The target is an ankyrin repeat protein from Legionella.

Target sequence: MYTRARFGKELKERVSFQEDIRKIAAWAHEVYIEGSPDQDVEFLRILLILNKMEDGPEFSICFKRLNEIADDLIAGKRNINMDY
Starting binder, a nanobody numbered sequentially along its chain: QVQLAETGGGLVQPGGARTLSCAASESIAELILIGWYRQAPGKPRELVAEIITSGGSRYGDSLKGRFTISRDNAANTVNLQMNNLAPEDTALYYCNAFSRSGGRVYEYWGQGTQVTVSS

Co-folded model of the target and the binder:
């Protein structure tokens, strides 16, 4: 089962080798389906925002910001800023 | 496309209470995530509270206990009860929601309702 910290570590790895944004977005969708994060409402919101990157370049988050989000998830930060 | 409409704003004295309502043009059961954000002049928008269909909720820092989010399925609204209001709660309060349709994620924002707390 995915925790915030596990997701953050994997996101950071995918960012480090510059994985296609659409593949990262599709992966966020797979985590959303598998995890069913009912008790972690913020993590659910984060997964929805990342999955939205699949829908067009206007929703893309740059690798620098994705790396920062990953670090925040690993560190267990609450109320992570998703407004970019 | 879902439309969100906020009501319940206005002028409130310090220590007062107010309930905001967010009405959705579609059933709130069809929304993944729905909640409230606020923005005061010159400040960034911040989370107030949000709730998912299964009942999980989340609150902005230091707001839990004073603010309570709830669903009203009969009225098809998501309500924010605000108690012990202070001038720092003065802001434009927005309803926000997510839905998923046809493999795509959609995000919606209302126009906002102003809450002003003044002595």
């Amino acid at each position: 089962m995915y925790t915030r910290a596990r997701f953050g570590k994997e996101l950071k790895e995918r960012v480090s080798f510059q994985e296609d944004i659409r593949k990262i977005a599709a992966w966020a969708h797979e985590v959303y389906i598998e995890g069913s994060p009912d008790q972690d409402v913020e993590f659910l919101r984060i997964l929805l925002i990342l999955n939205k990157m699949e829908d067009g370049p206007e929703f893309s988050i740059c690798f620098k910001r994705l790396n920062e989000i990953a670090d925040d998830l690993i560190a267990g930060k609450r109320n992570i800023n998703m407004d970019y | 496309q879902v439309q969100l409409a906020e009501t319940g704003g206005g002028l409130v004295q310090p220590g007062g209470a107010r309930t905001l309502s967010c009405a959705a043009s579609e059933s709130i059961a069809e929304l993944i995530l729905i909640g409230w954000y606020r923005q005061a002049p010159g400040k960034p928008r911040e989370l107030v509270a949000e709730i998912i269909t299964s009942g999980g909720s989340r609150y902005g820092d230091s707001l839990k206990g004073r603010f309570t989010i709830s669903r009203d399925n009969a009225a098809n609204t998501v309500n924010l009860q605000m108690n012990n209001l202070a001038p720092e709660d003065t802001a434009l309060y927005y309803c926000n929601a997510f839905s998923r349709s046809g493999g795509r994620v959609y995000e919606y924002w209302g126009q906002g309702t102003q809450v002003t707390v003044s002595s």

Every structure described here, and every gain, loss or neutral effect, is a computational estimate, not a measurement.

## Mutant 1: L33I/F98W

Two hydrophobic residues change in the starting design, our first incumbent. L33, in CDR1, sits against the target's R45. F98, in CDR3, lies over the target's R45, L48 and I49.

L33I/F98W versus the incumbent: predicted better. Both mutations are carried forward. In the model, I33 now reaches L44 and L48 as well as R45, while W98 keeps L48 and I49 but leaves R45. The broader greasy contact is a plausible reason, though the pair can't be split to credit either mutation.

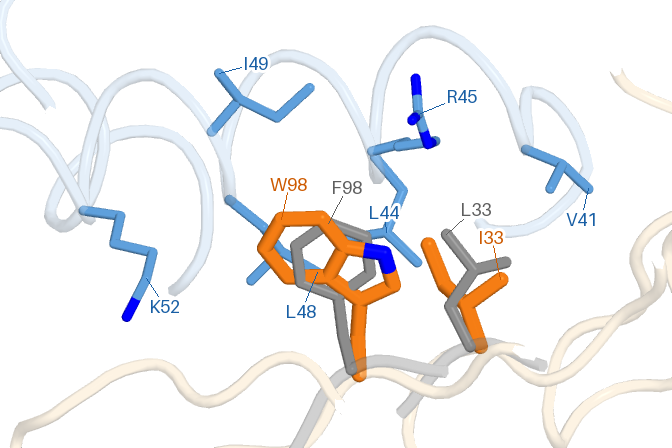
Close-up of L33I/F98W beside target residues V41, L44, R45, L48, I49 and K52, with the old side chains in gray, the new ones in orange and the target in blue. Each close-up shows one of several predicted models, with close polar atoms joined by dashes; the text counts only contacts that most of the models share.

## Mutant 2: E50Y/R58Y

Both mutations fall in CDR2. E50 leans on the target's V41. R58 covers V41 and E42 and hydrogen-bonds to N79, but its positive charge lies close to that of the target's R45.

E50Y/R58Y on the binder: predicted binding down vs. the incumbent, which stays as it was. Y50 still meets V41, and Y58 touches Q39 and V41, but the hydrogen bond to N79 is gone. Neighboring I32, I33 and I52 each lose a contact too. Swapping two charged side chains for bulky aromatics may cost more polar pairing than it returns, but the model doesn't say which tyrosine does the harm.

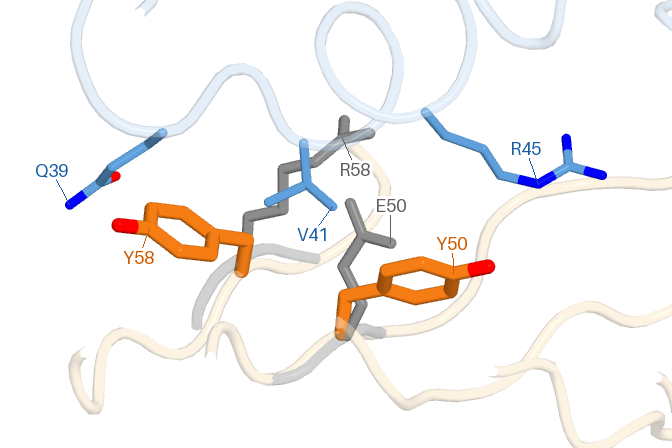
Close-up of E50Y/R58Y near target residues Q39, V41 and R45, with the old binder laid onto the new pose.

## Mutant 3: Y59L

Y59, at the end of CDR2, only grazes the target's N79. The mutation trades its polar-tipped aromatic ring for a smaller, purely greasy side chain.

Binding of this nanobody to the target, given Y59L, is predicted to drop sharply, so the incumbent keeps Y59. The model no longer settles on a reliable placement for the binder. Such a light contact doesn't explain so large a loss.

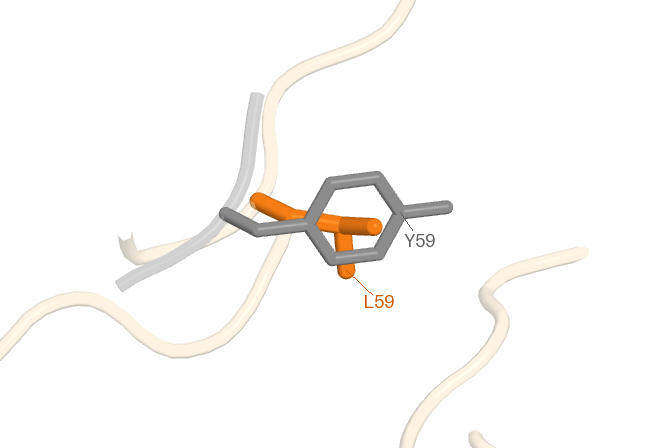
Close-up of Y59L, where no target residue is close enough to be drawn.

## Mutant 4: I52Y

I52 is a CDR2 residue nestled against the target's D38, V41 and L44. The mutation puts a large aromatic side chain in place of a compact, branched one.

The binder bearing I52Y is predicted to underperform the incumbent by a wide margin, and I52 stays. No trustworthy pose comes out of the calculation, so there are no new contacts to read. Tyrosine's extra bulk is the likeliest problem where isoleucine already sits close to the target.

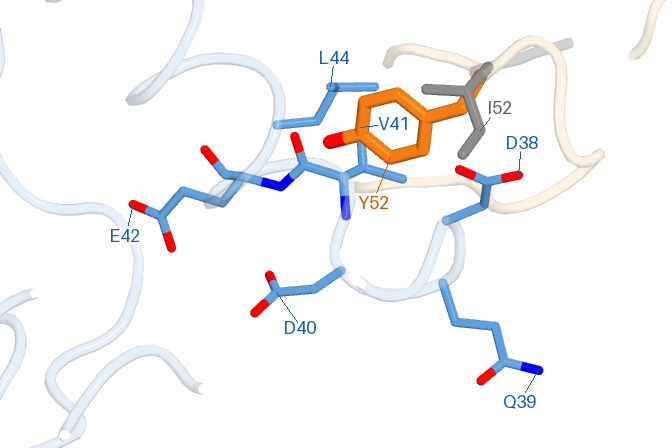
Close-up of I52Y, laid onto the earlier design's pose, with target residues D38, Q39, D40, V41, E42 and L44.

## Mutant 5: G56N

G56 has no side chain and makes only marginal contact with the target's V41. The mutation gives this CDR2 position a small polar group.

With G56N in place, predicted binding rises, and N56 joins the incumbent. Its side chain hydrogen-bonds to the backbone of the target's D38. That bond may help, or the gain may come simply from replacing glycine, the most flexible residue, in a loop.

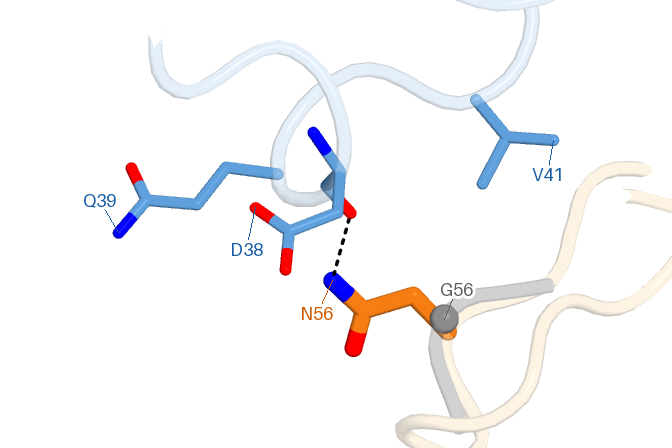
Close-up of G56N near target residues D38, Q39 and V41.

## Mutant 6: I32E

The binder's I32, in CDR1, rests on the target's Y32, L44 and L48. The mutation replaces a greasy side chain with a negatively charged one.

I32E versus the incumbent: predicted equivalent, so I32 remains. E32 gains a hydrogen bond to the target's Y32 and still touches Y32 and L48, but L44 is lost, both here and from neighboring I33. A polar gain offset by a hydrophobic loss would fit the level result.

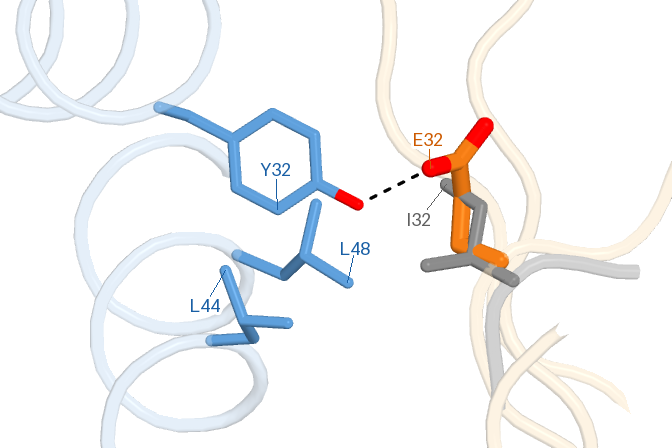
Close-up of I32E near target residues Y32, L44 and L48.

## Mutant 7: T53R

T53, in CDR2, has no lasting contact with the target. The mutation swaps a small polar side chain for a long, positively charged one.

T53R on the binder: predicted binding far down vs. the incumbent, which keeps T53. The model can't place this mutant reliably. Since T53 had no contact to lose, the interface offers no explanation.

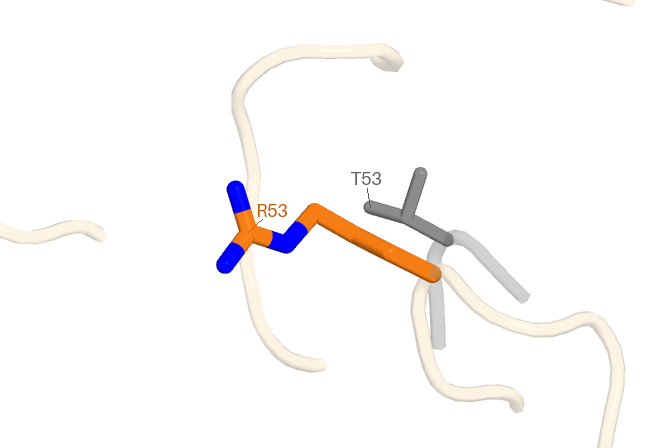
Close-up of T53R, laid onto the earlier design's pose, where no target residue is close enough to be drawn.

## Mutant 8: E50D

E50 still sits against the target's V41. This mutation keeps the negative charge but shortens the side chain by one carbon.

Binding of the nanobody, given E50D, is predicted to drop steeply, and E50 stays. Again the calculation gives no dependable pose. With the charge unchanged, the lost length is the natural suspect.

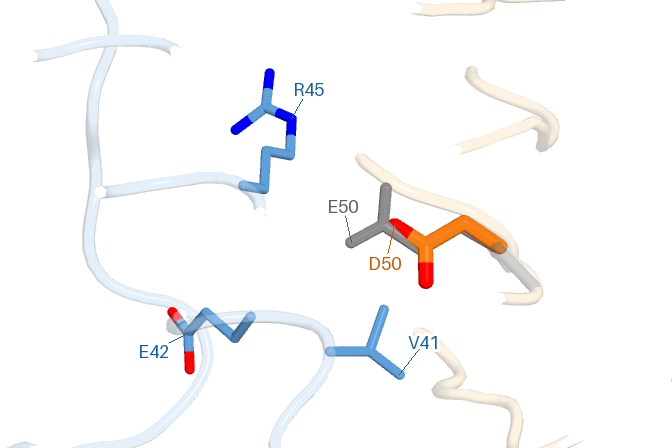
Close-up of E50D, laid onto the earlier design's pose, with target residues V41, E42 and R45.

## Mutant 9: R58N

R58 lies along the target's V41 and E42, forms a salt bridge with E42 and a hydrogen bond with N79, and still crowds the like-charged R45. The mutation makes it short and neutral.

The binder bearing R58N is predicted to outperform the incumbent by a wide margin, and N58 is carried forward. It gives up the salt bridge but keeps V41 and hydrogen-bonds to both R78 and N79. Nearby, E50 now also contacts R45, while Y37 loses its hydrogen bond there. A small polar side chain that satisfies its neighbors without a clashing charge probably suits this spot.

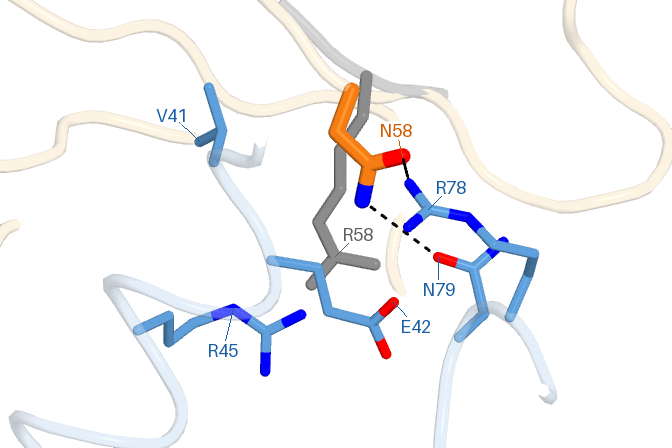
Close-up of R58N near target residues V41, E42, R45, R78 and N79.

## Mutant 10: R104K

R104, in CDR3, is only lightly in touch with the target's D55. The mutation exchanges one positively charged side chain for another.

With R104K in place, predicted binding stays level, and the incumbent keeps R104. K104 has the same slight contact with D55. The preserved positive charge probably explains why so little changes.

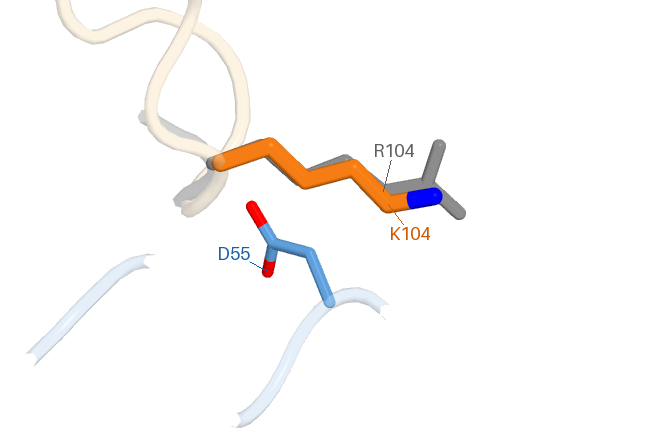
Close-up of R104K near target residue D55.

## Mutant 11: I33P

I33 spreads over the target's L44, R45 and L48. The mutation puts proline's rigid ring into CDR1.

I33P versus the incumbent: predicted worse, so I33 holds its place. P33 reaches only R45, and neighboring I32 loses both L44 and L48. New contacts from N56, W98 and V105 don't make up for it. The shrunken hydrophobic contact is the likely cause.

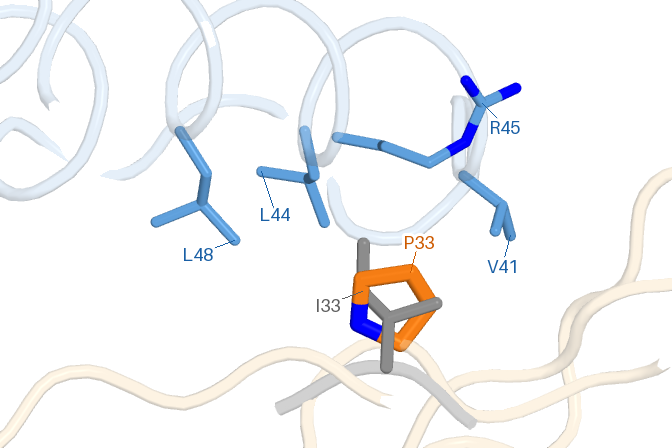
Close-up of I33P near target residues V41, L44, R45 and L48.

## Mutant 12: I32E

This mutation was tried before, but the binder now carries N58. I32 currently touches the target's L44 and L48.

I32E on the binder: predicted binding up vs. the incumbent, and E32 is carried forward. It trades both leucines for a hydrogen bond and close contact with the target's Y32. In CDR2, S54 and N56 pick up hydrogen bonds to Q39, while R100 loses those to H29 and N51. The hydrogen bond to Y32 probably helps, but it also formed in the earlier, neutral attempt, and the contacts don't show why the background matters.

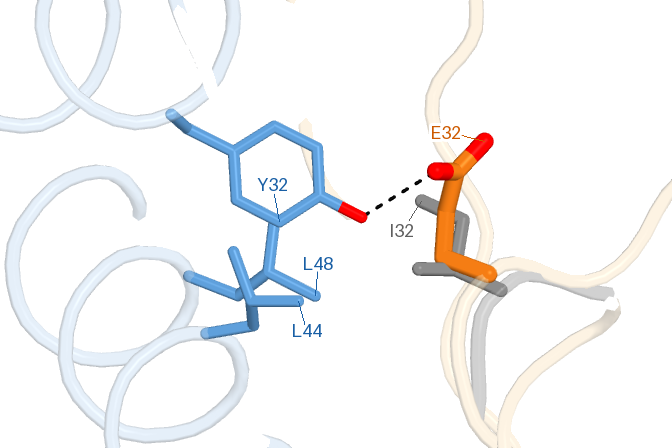
Close-up of I32E near target residues Y32, L44 and L48.

## Mutant 13: E32Y

The binder's E32 hydrogen-bonds to the target's Y32 and rests against it. The mutation offers an aromatic ring instead of a charge.

Given E32Y, binding of the nanobody to the target is predicted to drop, and E32 stays. The new tyrosine touches the target's Y32 and L48, but the hydrogen bond to Y32 disappears, as do those from S54 and N56 to Q39. Added surface contact apparently doesn't repay the lost polar ones.

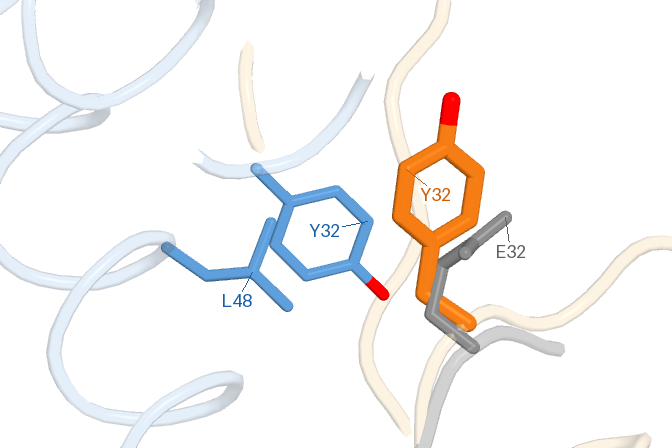
Close-up of E32Y near target residues Y32 and L48.

## Mutant 14: Y59Q/V105E

Y59 now makes a backbone hydrogen bond to the target's N79. V105, in CDR3, covers L48, N51 and K52, with a backbone hydrogen bond to K52. The mutations bring in a polar side chain and a charged one.

The binder bearing Y59Q/V105E is predicted to underperform the incumbent badly, and neither mutation is kept. No reliable pose emerges. A charge beside L48 could be costly, but the pair doesn't reveal which mutation is responsible.

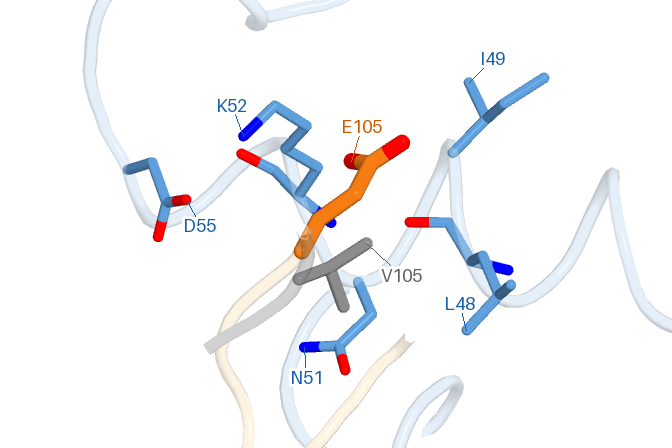
Close-up of V105E, laid onto the earlier design's pose, with target residues L48, I49, N51, K52 and D55.

## Mutant 15: E32F

E32 is again the residue replaced, with its hydrogen bond to the target's Y32. Phenylalanine brings a ring with no polar group.

With E32F in place, predicted binding falls a long way, and E32 stays. F32 sits on Y32 and L48 but can't replace the hydrogen bond. R100 recovers its contacts with H29 and N51, without rescuing the prediction. Losing polarity here is the likely cost.

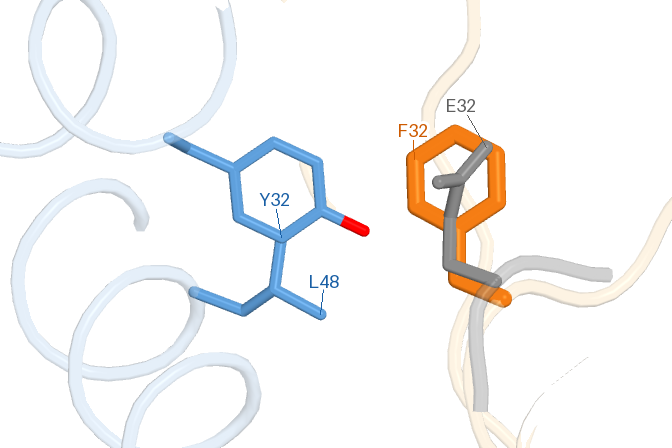
Close-up of E32F near target residues Y32 and L48.

## Mutant 16: N56A

N56 hydrogen-bonds to the backbone of the target's D38 and Q39 and lies against Q39. The mutation trims it to a methyl group.

N56A versus the incumbent: predicted equivalent, so N56 stays. A56 still meets Q39 but has no hydrogen bonds. They seem to add little, which makes the absence of glycine the likelier source of the earlier gain here.

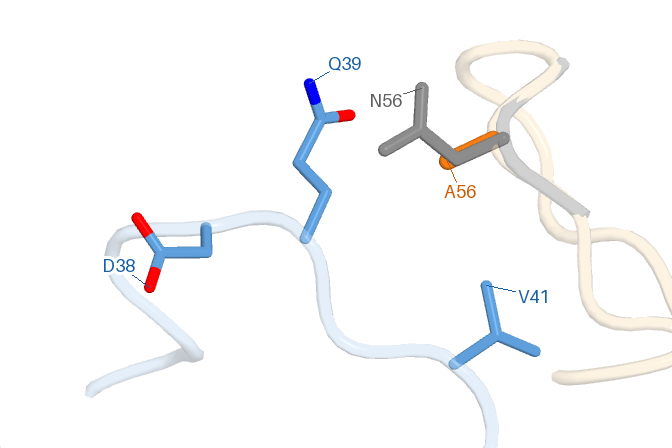
Close-up of N56A near target residues D38, Q39 and V41.

## Mutant 17: S57D

S57, in CDR2, has only a faint contact with the target's V41. The mutation adds a negative charge.

S57D on the binder: predicted binding flat vs. the incumbent, which keeps S57. D57 has the same faint contact, so the interface has little reason to change.

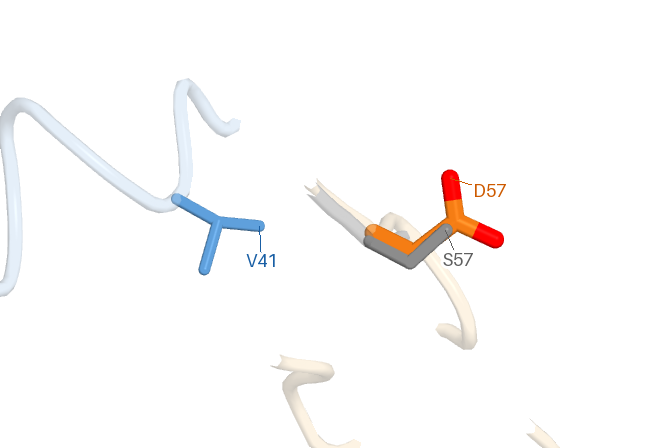
Close-up of S57D near target residue V41.

## Mutant 18: E32G

E32 and its hydrogen bond to the target's Y32 come up once more. This mutation removes the side chain altogether.

Binding of the nanobody, given E32G, is predicted to drop, and E32 stays. G32 hardly meets Y32, and new contacts from W98 and R100 don't compensate. The missing hydrogen bond is the probable reason.

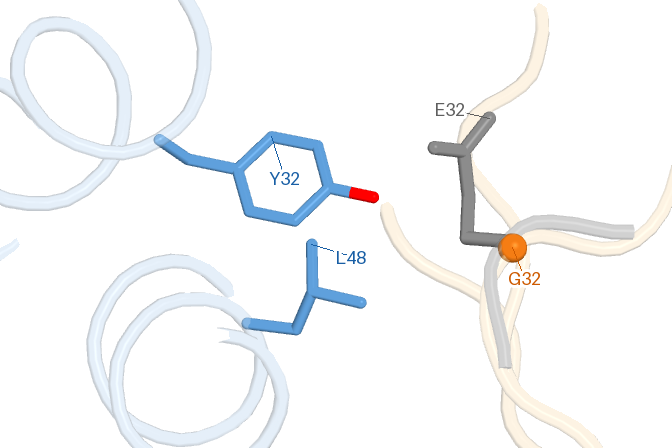
Close-up of E32G near target residues Y32 and L48.

## The overall best

The best design carries I32E, L33I, G56N, R58N and F98W. It is predicted to bind far better than the starting design, with a confident modelled interface.

Final binder sequence: QVQLAETGGGLVQPGGARTLSCAASESIAELEIIGWYRQAPGKPRELVAEIITSGNSNYGDSLKGRFTISRDNAANTVNLQMNNLAPEDTALYYCNAWSRSGGRVYEYWGQGTQVTVSS

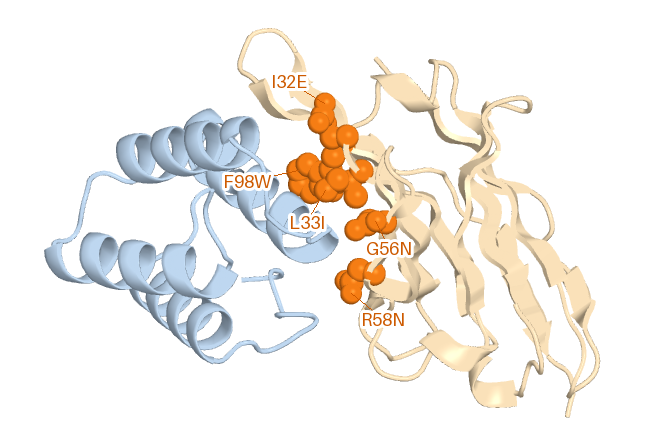
The whole final complex, with the target in pale blue, the binder in pale orange and the side chains that differ from the start as orange spheres.

## What this target wants from a binder

The predictions favor a compact hydrophobic center with polar contacts around it. Position 33 wants isoleucine against the target's L44, R45 and L48, and proline does worse. Tryptophan at 98 covers L48 and I49, but it was only tested together with L33I, so its own share is unknown. Isoleucine suits position 52, beside V41, where tyrosine looks too big.

Around that center, position 32 favors glutamate, which hydrogen-bonds to the target's Y32. Tyrosine, phenylalanine and glycine all do worse, though glutamate beat isoleucine only once N58 was present. Position 58 wants a small, neutral, polar side chain near R78 and N79. Arginine brings a like charge close to R45, and tyrosine failed in a pair. Position 50 needs glutamate's full length as well as its charge.

Some positions matter more than their contacts suggest. Y59 is best left alone, and a long, charged side chain at 53 is best avoided. V105 is worth keeping too, though glutamate there was tested only in a pair. Others are forgiving: 56 accepts asparagine or alanine, 57 tolerates a negative charge, and 104 works with either arginine or lysine near D55.